Swaps in a nanobody against ribosomal protein bS20

The target is small ribosomal subunit protein bS20 from an unclassified Candidatus Dependentiae.

Target sequence: MANTKSAKKNIRKSEQRRLVNASRRTAVKTSIKKVNVALEAGATKEVAEQLLRTVSAELGRAKSKGTIHRNAAARRMSRLAKKVAGAYATK

Starting nanobody, numbered sequentially along the chain: QVQLVESGGGLVQAGGSLRLSCAASGRTSSIKNIGWFRQAPGKEREFVAAIIKLIDATYYADSVKGRFTISRDNAKNTVYLQMNSLKPEDTAVYYCAAQARVARVHREEDYDYWGQGTQVTVSS

Computed backbone of the complex, before any changes:
């Protein structure tokens, strides 16, 4: 059985990891929301593409820190990039 | 639930500058986008400029691009319209408007709250 000091230290480490992961997931979610808001409000292609680059960076950080699996990151990025491309496609 | 009050209008010589303010009060956290519209005598109200709060992106009607700048001060819940190189055709009542939901910023019918307007007169 772990002693009381060791158990308390492990609880603090686990709680801190949980808070950091939640913050990282929120940052990804917020960056994606900004792209969708830009599209909905009628932003220029340049603005939407800059916001998309921010999503790529946030997904990259979340992937490298283990917050999101690489396949999930790739799927989200691919779907969002396709949405942006479709919004500004000439027809 | 949201009140908008414009100020800063007045009489100015052509080539001059004015800064309009739009002070928001009430449930200001519900505001998503803020825009400026104007209506000259005998004409339809037209889009001037807008800002999308979440992404801090700005939009301008072609007639004011390069001369007008929209900005905001979050601490004061105030949006500004800096109008430079003013022309007689800029003479109008200027209205501040706010969207409580994300929508196209140039469409006046998509704005939920409107100010009373402030007169801008540009003389030759």
């Amino acid at each position: 059985m772990a002693n009381t000091k060791s158990a308390k230290k492990n609880i603090r480490k686990s709680e801190q990891r949980r808070l950091v992961n939640a913050s990282r997931r929120t940052a990804v979610k917020t960056s994606i929301k900004k792209v969708n808001v830009a599209l909905e409000a009628g932003a220029t292609k340049e603005v939407a593409e800059q916001l998309l680059r921010t999503v790529s960076a946030e997904l990259g950080r979340a992937k490298s820190k283990g917050t999101i699996h690489r396949n999930a990151a790739a799927r989200r990025m691919s779907r969002l990039a396709k949405k942006v491309a479709g919004a500004y496609a000439t027809k | 639930q949201v009140q908008l009050v414009e100020s800063g209008g007045g009489l100015v010589q052509a080539g001059g500058s004015l800064r309009l303010s739009c002070a928001a009060s009430g449930r200001t956290s519900s505001i998503k986008n803020i825009g400026w519209f104007r209506q000259a005598p005998g004409k339809e109200r037209e889009f001037v400029a807008a800002i999308i709060k979440l992404i801090d992106a700005t939009y301008y009607a072609d007639s004011v691009k390069g001369r007008f700048t929209i900005s905001r001060d979050n601490a004061k819940n105030t949006v500004y319209l800096q109008m430079n190189s003013l022309k007689p055709e800029d003479t109008a009542v200027y209205y501040c408007a706010a969207q409580a939901r994300v929508a196209r910023v140039h469409r006046e019918e998509d704005y939920d709250y409107w100010g009373q307007g402030t007169q801008v007169t540009v003389s030759s």

Every structure here, and every verdict on whether a swap strengthens, weakens or maintains binding, comes from computation rather than measurement.

1. Q: Binder residue L54, in CDR2, rests against K33, K34 and V37 on a target helix. What does L54V do? A: It is predicted to diminish binding greatly, and the starting design remains the running best. The mutant cannot be placed reliably on the target. Valine is a carbon shorter and may fail to reach the greasy surface formed by V37 and the lysine stems.

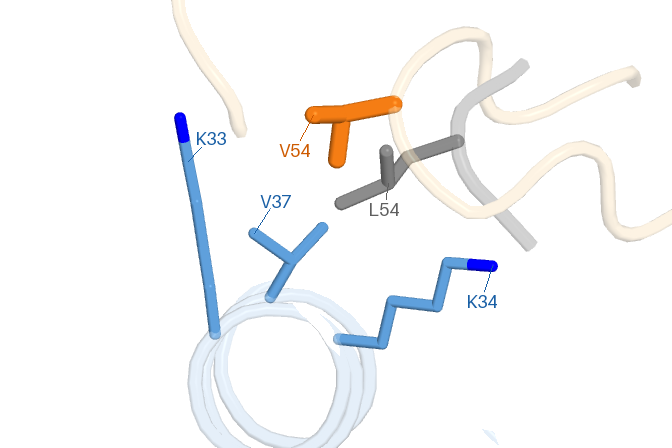
L54V beside target K33, K34 and V37, with the old side chain gray, the new one orange and the target's residues blue. Each close-up shows one of several predicted models, with close polar atoms joined by dashes; the description keeps to bonds found in a majority of the models.

2. Q: In CDR3, V102 sits against target V37, E40 and A41. How does V102H fare? A: Predicted affinity is lower, so valine stays. Histidine keeps only the contact with V37. Its flat, polar ring probably fits this spot less well than a compact branched side chain.

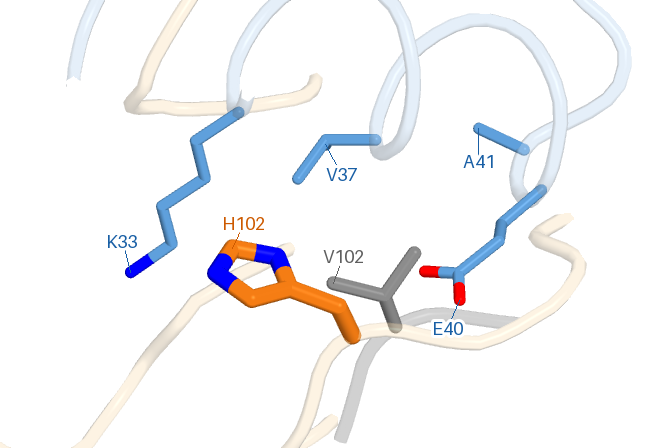
V102H with target K33, V37, E40 and A41.

3. Q: What about V102T, at the same spot against target V37, E40 and A41? A: Predicted binding is about the same, and the running best is unchanged. Threonine keeps all three contacts. It has nearly valine's shape, with a hydroxyl replacing a methyl, suggesting that shape matters more here than being wholly nonpolar.

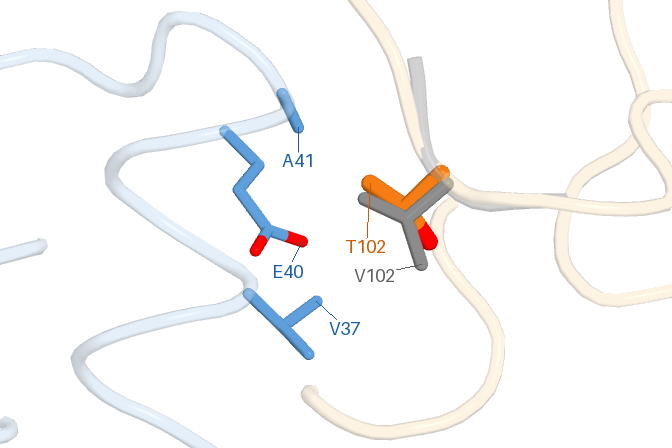
V102T with target V37, E40 and A41.

4. Q: The binder's I34 in CDR1 has no lasting target contact, L54 lies against target K33, K34 and V37, and A103 in CDR3 grazes target E40 and A41. What happens with I34M, L54F and A103S together? A: This mutant is predicted to bind more tightly and becomes the running best, carrying all three swaps forward. Each new residue has the same partners as its predecessor, M34 again having none. Phenylalanine might cover the helix more fully, but this mutant alone cannot assign the credit.

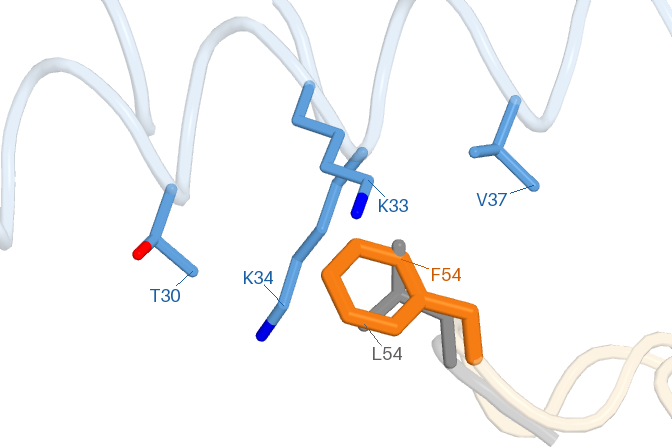
L54F with target T30, K33, K34 and V37.

5. Q: The binder's K53, in CDR2, makes no steady contact with the target. What comes of K53L? A: The swap is predicted to boost binding and joins the running best. L53 makes no steady contact either, so contacts do not explain the gain. Removing a positive charge may help against a target rich in lysine and arginine, or leucine may settle the loop.

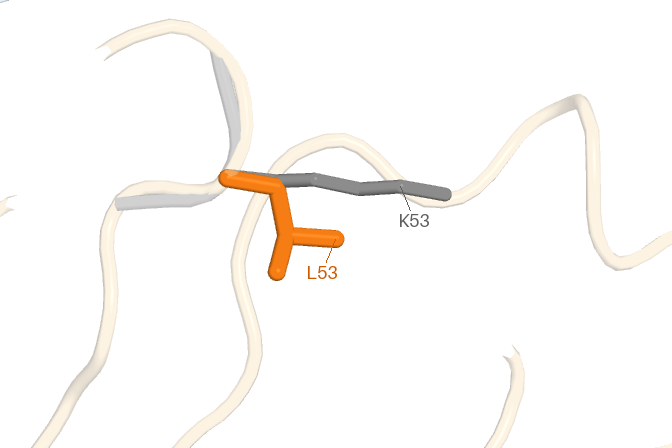
K53L, with no target residue near enough to be drawn.

6. Q: F54 lies over target K33, K34 and V37. What if F54L restores leucine? A: Predicted affinity is far lower, and phenylalanine stays. Leucine touches the same three residues, so the difference probably lies in how much of their surface the broad ring buries. This single swap shows that F54 matters to the prediction in the running best.

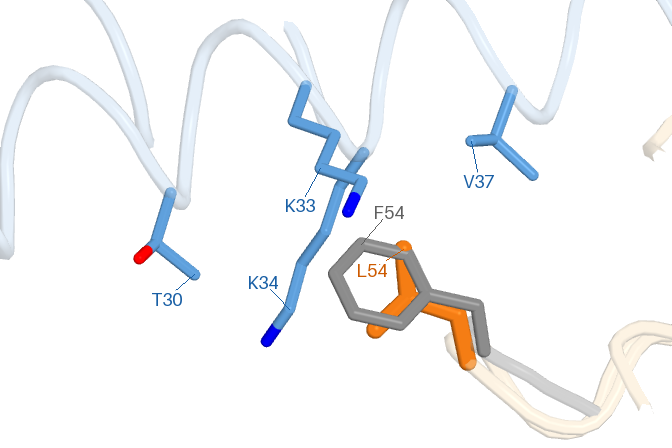
F54L with target T30, K33, K34 and V37.

7. Q: I52 in CDR2 contacts target A41 and A43, V102 meets target V37, E40 and A41, and S103 brushes the last two. What do I52G, V102W and S103L do together? A: The mutant is predicted to bind much more weakly and is set aside. No dependable bound arrangement emerges. Glycine removes a nonpolar side chain, while tryptophan and leucine add bulk near the helix end. Any of these could be responsible.

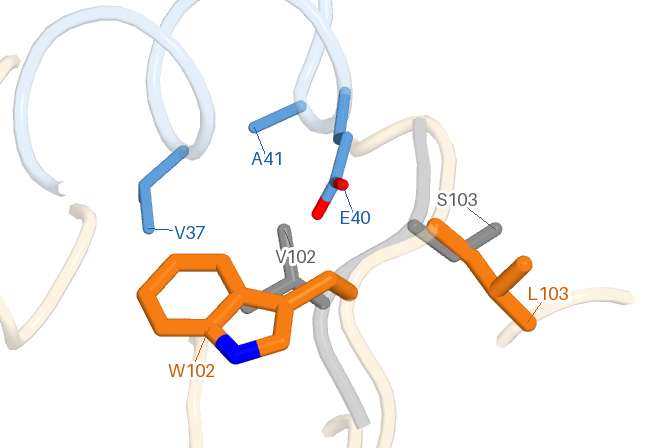
V102W and S103L, laid onto the earlier design's pose, with target V37, E40 and A41.

8. Q: Y59, in CDR2, lies along the target loop of G42, A43 and T44. What is the effect of Y59V? A: Predicted affinity is higher, and this mutant becomes the running best. Valine only skims G42 and A43, so the gain comes with less contact, and the contacts do not account for it. Perhaps the smaller residue lets the rest of CDR2 seat more comfortably.

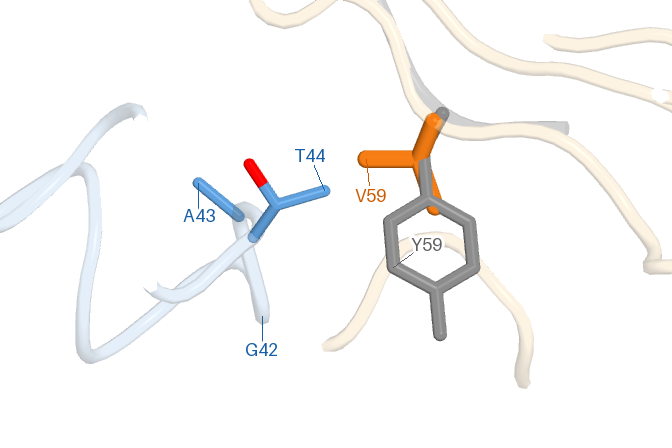
Y59V with target G42, A43 and T44.

9. Q: I52 touches target A41 and A43, F54 covers target K33, K34 and V37, and V105 in CDR3 forms a backbone-to-backbone hydrogen bond with target A41. How do I52F, F54L and V105Y fare? A: Together they are predicted to diminish binding sharply, and none is kept. F52 retains only A41, L54 keeps the same partners, and Y105 loses steady contact. Elsewhere, binder A57 leaves target V47, binder I55 gains target V37, and binder R104 meets target A41 and hydrogen-bonds to the backbone of target L39. F54L was costly alone, so the other two swaps cannot be judged.

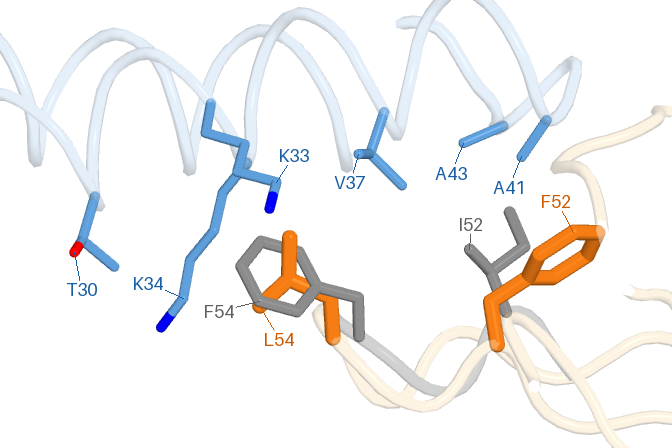
F54L and I52F with target T30, K33, K34, V37, A41 and A43.

10. Q: R104, in CDR3, is in marginal contact with target E40 and A41. What follows from reversing its charge with R104D? A: Predicted binding holds roughly level, and arginine stays. D104 forms a backbone-to-backbone hydrogen bond with E40. Since an acid serves about as well beside this glutamate, the running best probably does not depend on a salt bridge here.

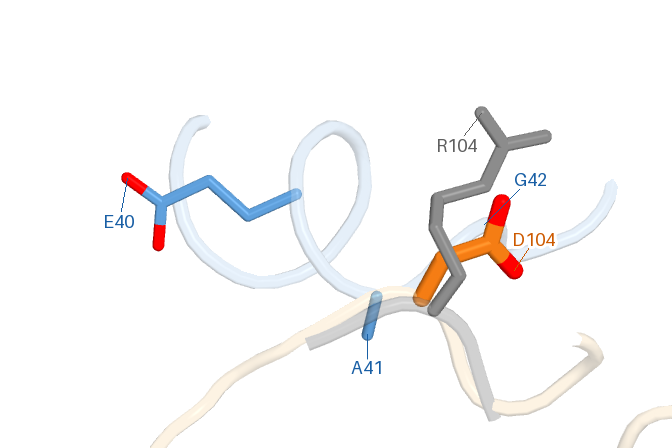
R104D with target E40, A41 and G42.

11. Q: The backbone of V105 hydrogen-bonds to that of target A41. What does V105I change? A: Predicted affinity hardly moves, so the running best keeps valine. Isoleucine preserves the bond and also rests against A41. The backbone bond may be what counts, with the extra carbon adding little.

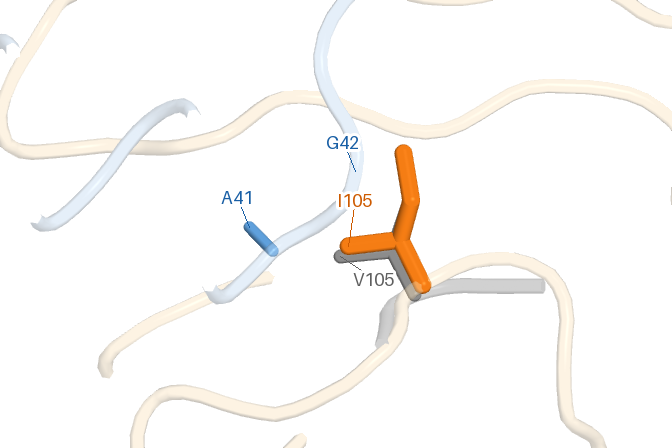
V105I with target A41 and G42.

12. Q: Back at R104, which grazes target E40 and A41, how does R104L do? A: This mutant is predicted to bind far more weakly and is dropped. Leucine retains just a faint touch on E40, a small change for so large a loss. As arginine and aspartate both serve, the position may need a polar side chain that is comfortable in water.

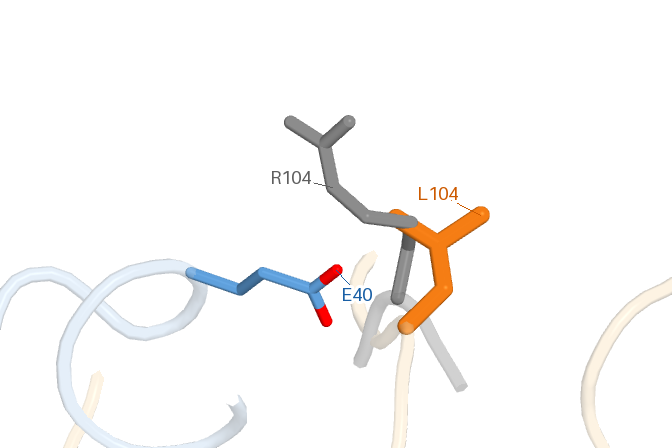
R104L with target E40, the old binder laid onto the new pose.

13. Q: V102 contacts target V37, E40 and A41. What about V102I? A: Binding is predicted to be essentially preserved, and valine stays. Isoleucine touches V37 and E40 but loses A41. Valine, threonine and isoleucine all branch at the first side-chain carbon, unlike histidine, and that shape may be what suits this site.

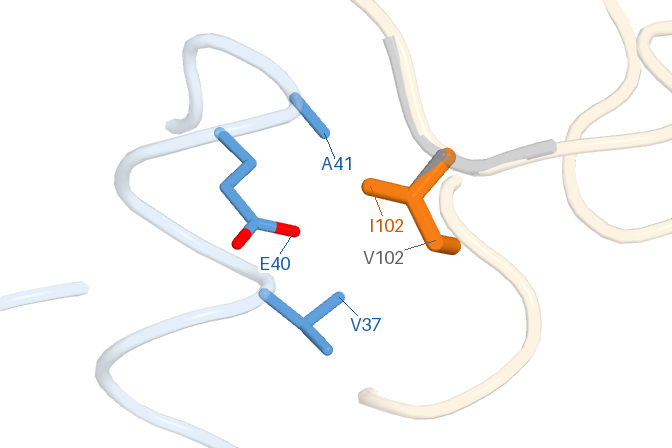
V102I with target V37, E40 and A41.

14. Q: What if R104G removes the side chain from the residue that skims target E40 and A41? A: Predicted affinity falls steeply, and the running best stands. G104 lightly touches E40, A41 and G42. Binder I55 gains target V37, but binder I52 loses target A43, binder A57 loses target V47, and V105's backbone bond to target A41 disappears. Glycine may loosen CDR3 and, like leucine, offers no charged group to the water.

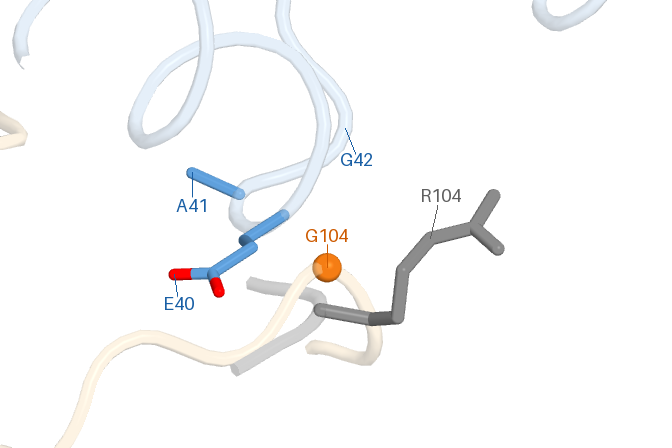
R104G with target E40, A41 and G42.

15. Q: F54 covers target K33, K34 and V37, its neighbour I55 nestles against target K34, A38 and L51, and S103 brushes target E40 and A41. What comes of F54Y, I55W and S103F? A: They are predicted to diminish binding heavily and are not carried forward. The modelling yields no trustworthy placement. All three add bulk, and tryptophan could overfill the space between the target's helices, though no swap can be singled out.

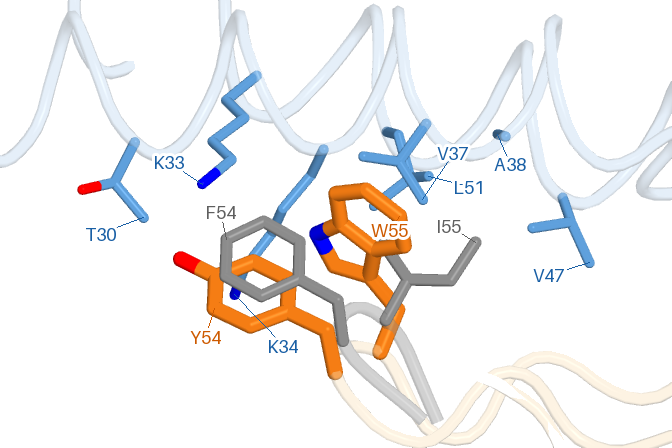
I55W and F54Y, laid onto the earlier design's pose, with target T30, K33, K34, V37, A38, V47 and L51.

16. Q: F54 rests on target K33, K34 and V37, A57 in CDR2 touches target V47, and V105 bonds to the backbone of target A41. How do F54Y, A57K and V105L fare? A: The mutant is predicted to bind much more weakly, leaving the running best in place. Y54 and K57 keep the same partners, L105 keeps the bond and also leans on A41, and binder I52 loses target A43. These modest changes explain little. Tyrosine's hydroxyl or a lysine beside nonpolar V47 might be unwelcome, but neither is tested alone.

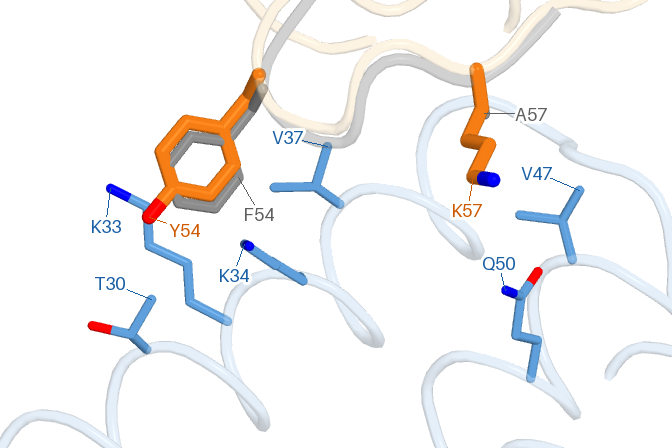
F54Y and A57K with target T30, K33, K34, V37, V47 and Q50.

The overall best is mutant 8, which carries I34M, K53L, L54F, Y59V and A103S. It is predicted to bind far more tightly than the starting design, with a confidently modelled interface.

Final sequence: QVQLVESGGGLVQAGGSLRLSCAASGRTSSIKNMGWFRQAPGKEREFVAAIILFIDATVYADSVKGRFTISRDNAKNTVYLQMNSLKPEDTAVYYCAAQARVSRVHREEDYDYWGQGTQVTVSS

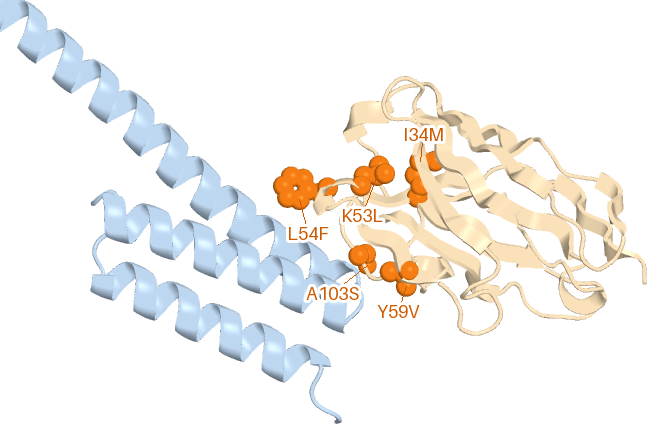
The whole final complex, with the target pale blue, the binder pale orange and side chains that differ from the start as orange spheres.

What does this target want from a binder? The predictions favor a largely nonpolar surface laid over target residues K33 to L51. Phenylalanine at binder position 54 covers target K33, K34 and V37. Binder I55 meets target K34, A38 and L51, binder I52 meets target A41 and A43, and binder A57 meets target V47, though none of these three is varied alone. In CDR3, the predictions favor a compact branched residue at 102, against target V37, E40 and A41, and valine or isoleucine at 105, with its backbone bonded to target A41.

At the binder's margins they favor leucine over lysine at 53, valine over tyrosine at 59, and a charged residue of either sign at 104. They disfavor smaller aliphatic residues at 54, histidine at 102, and leucine or glycine at 104. Combinations that add several bulky side chains also fare badly in the predictions, and an extra contact is no guarantee of higher predicted affinity.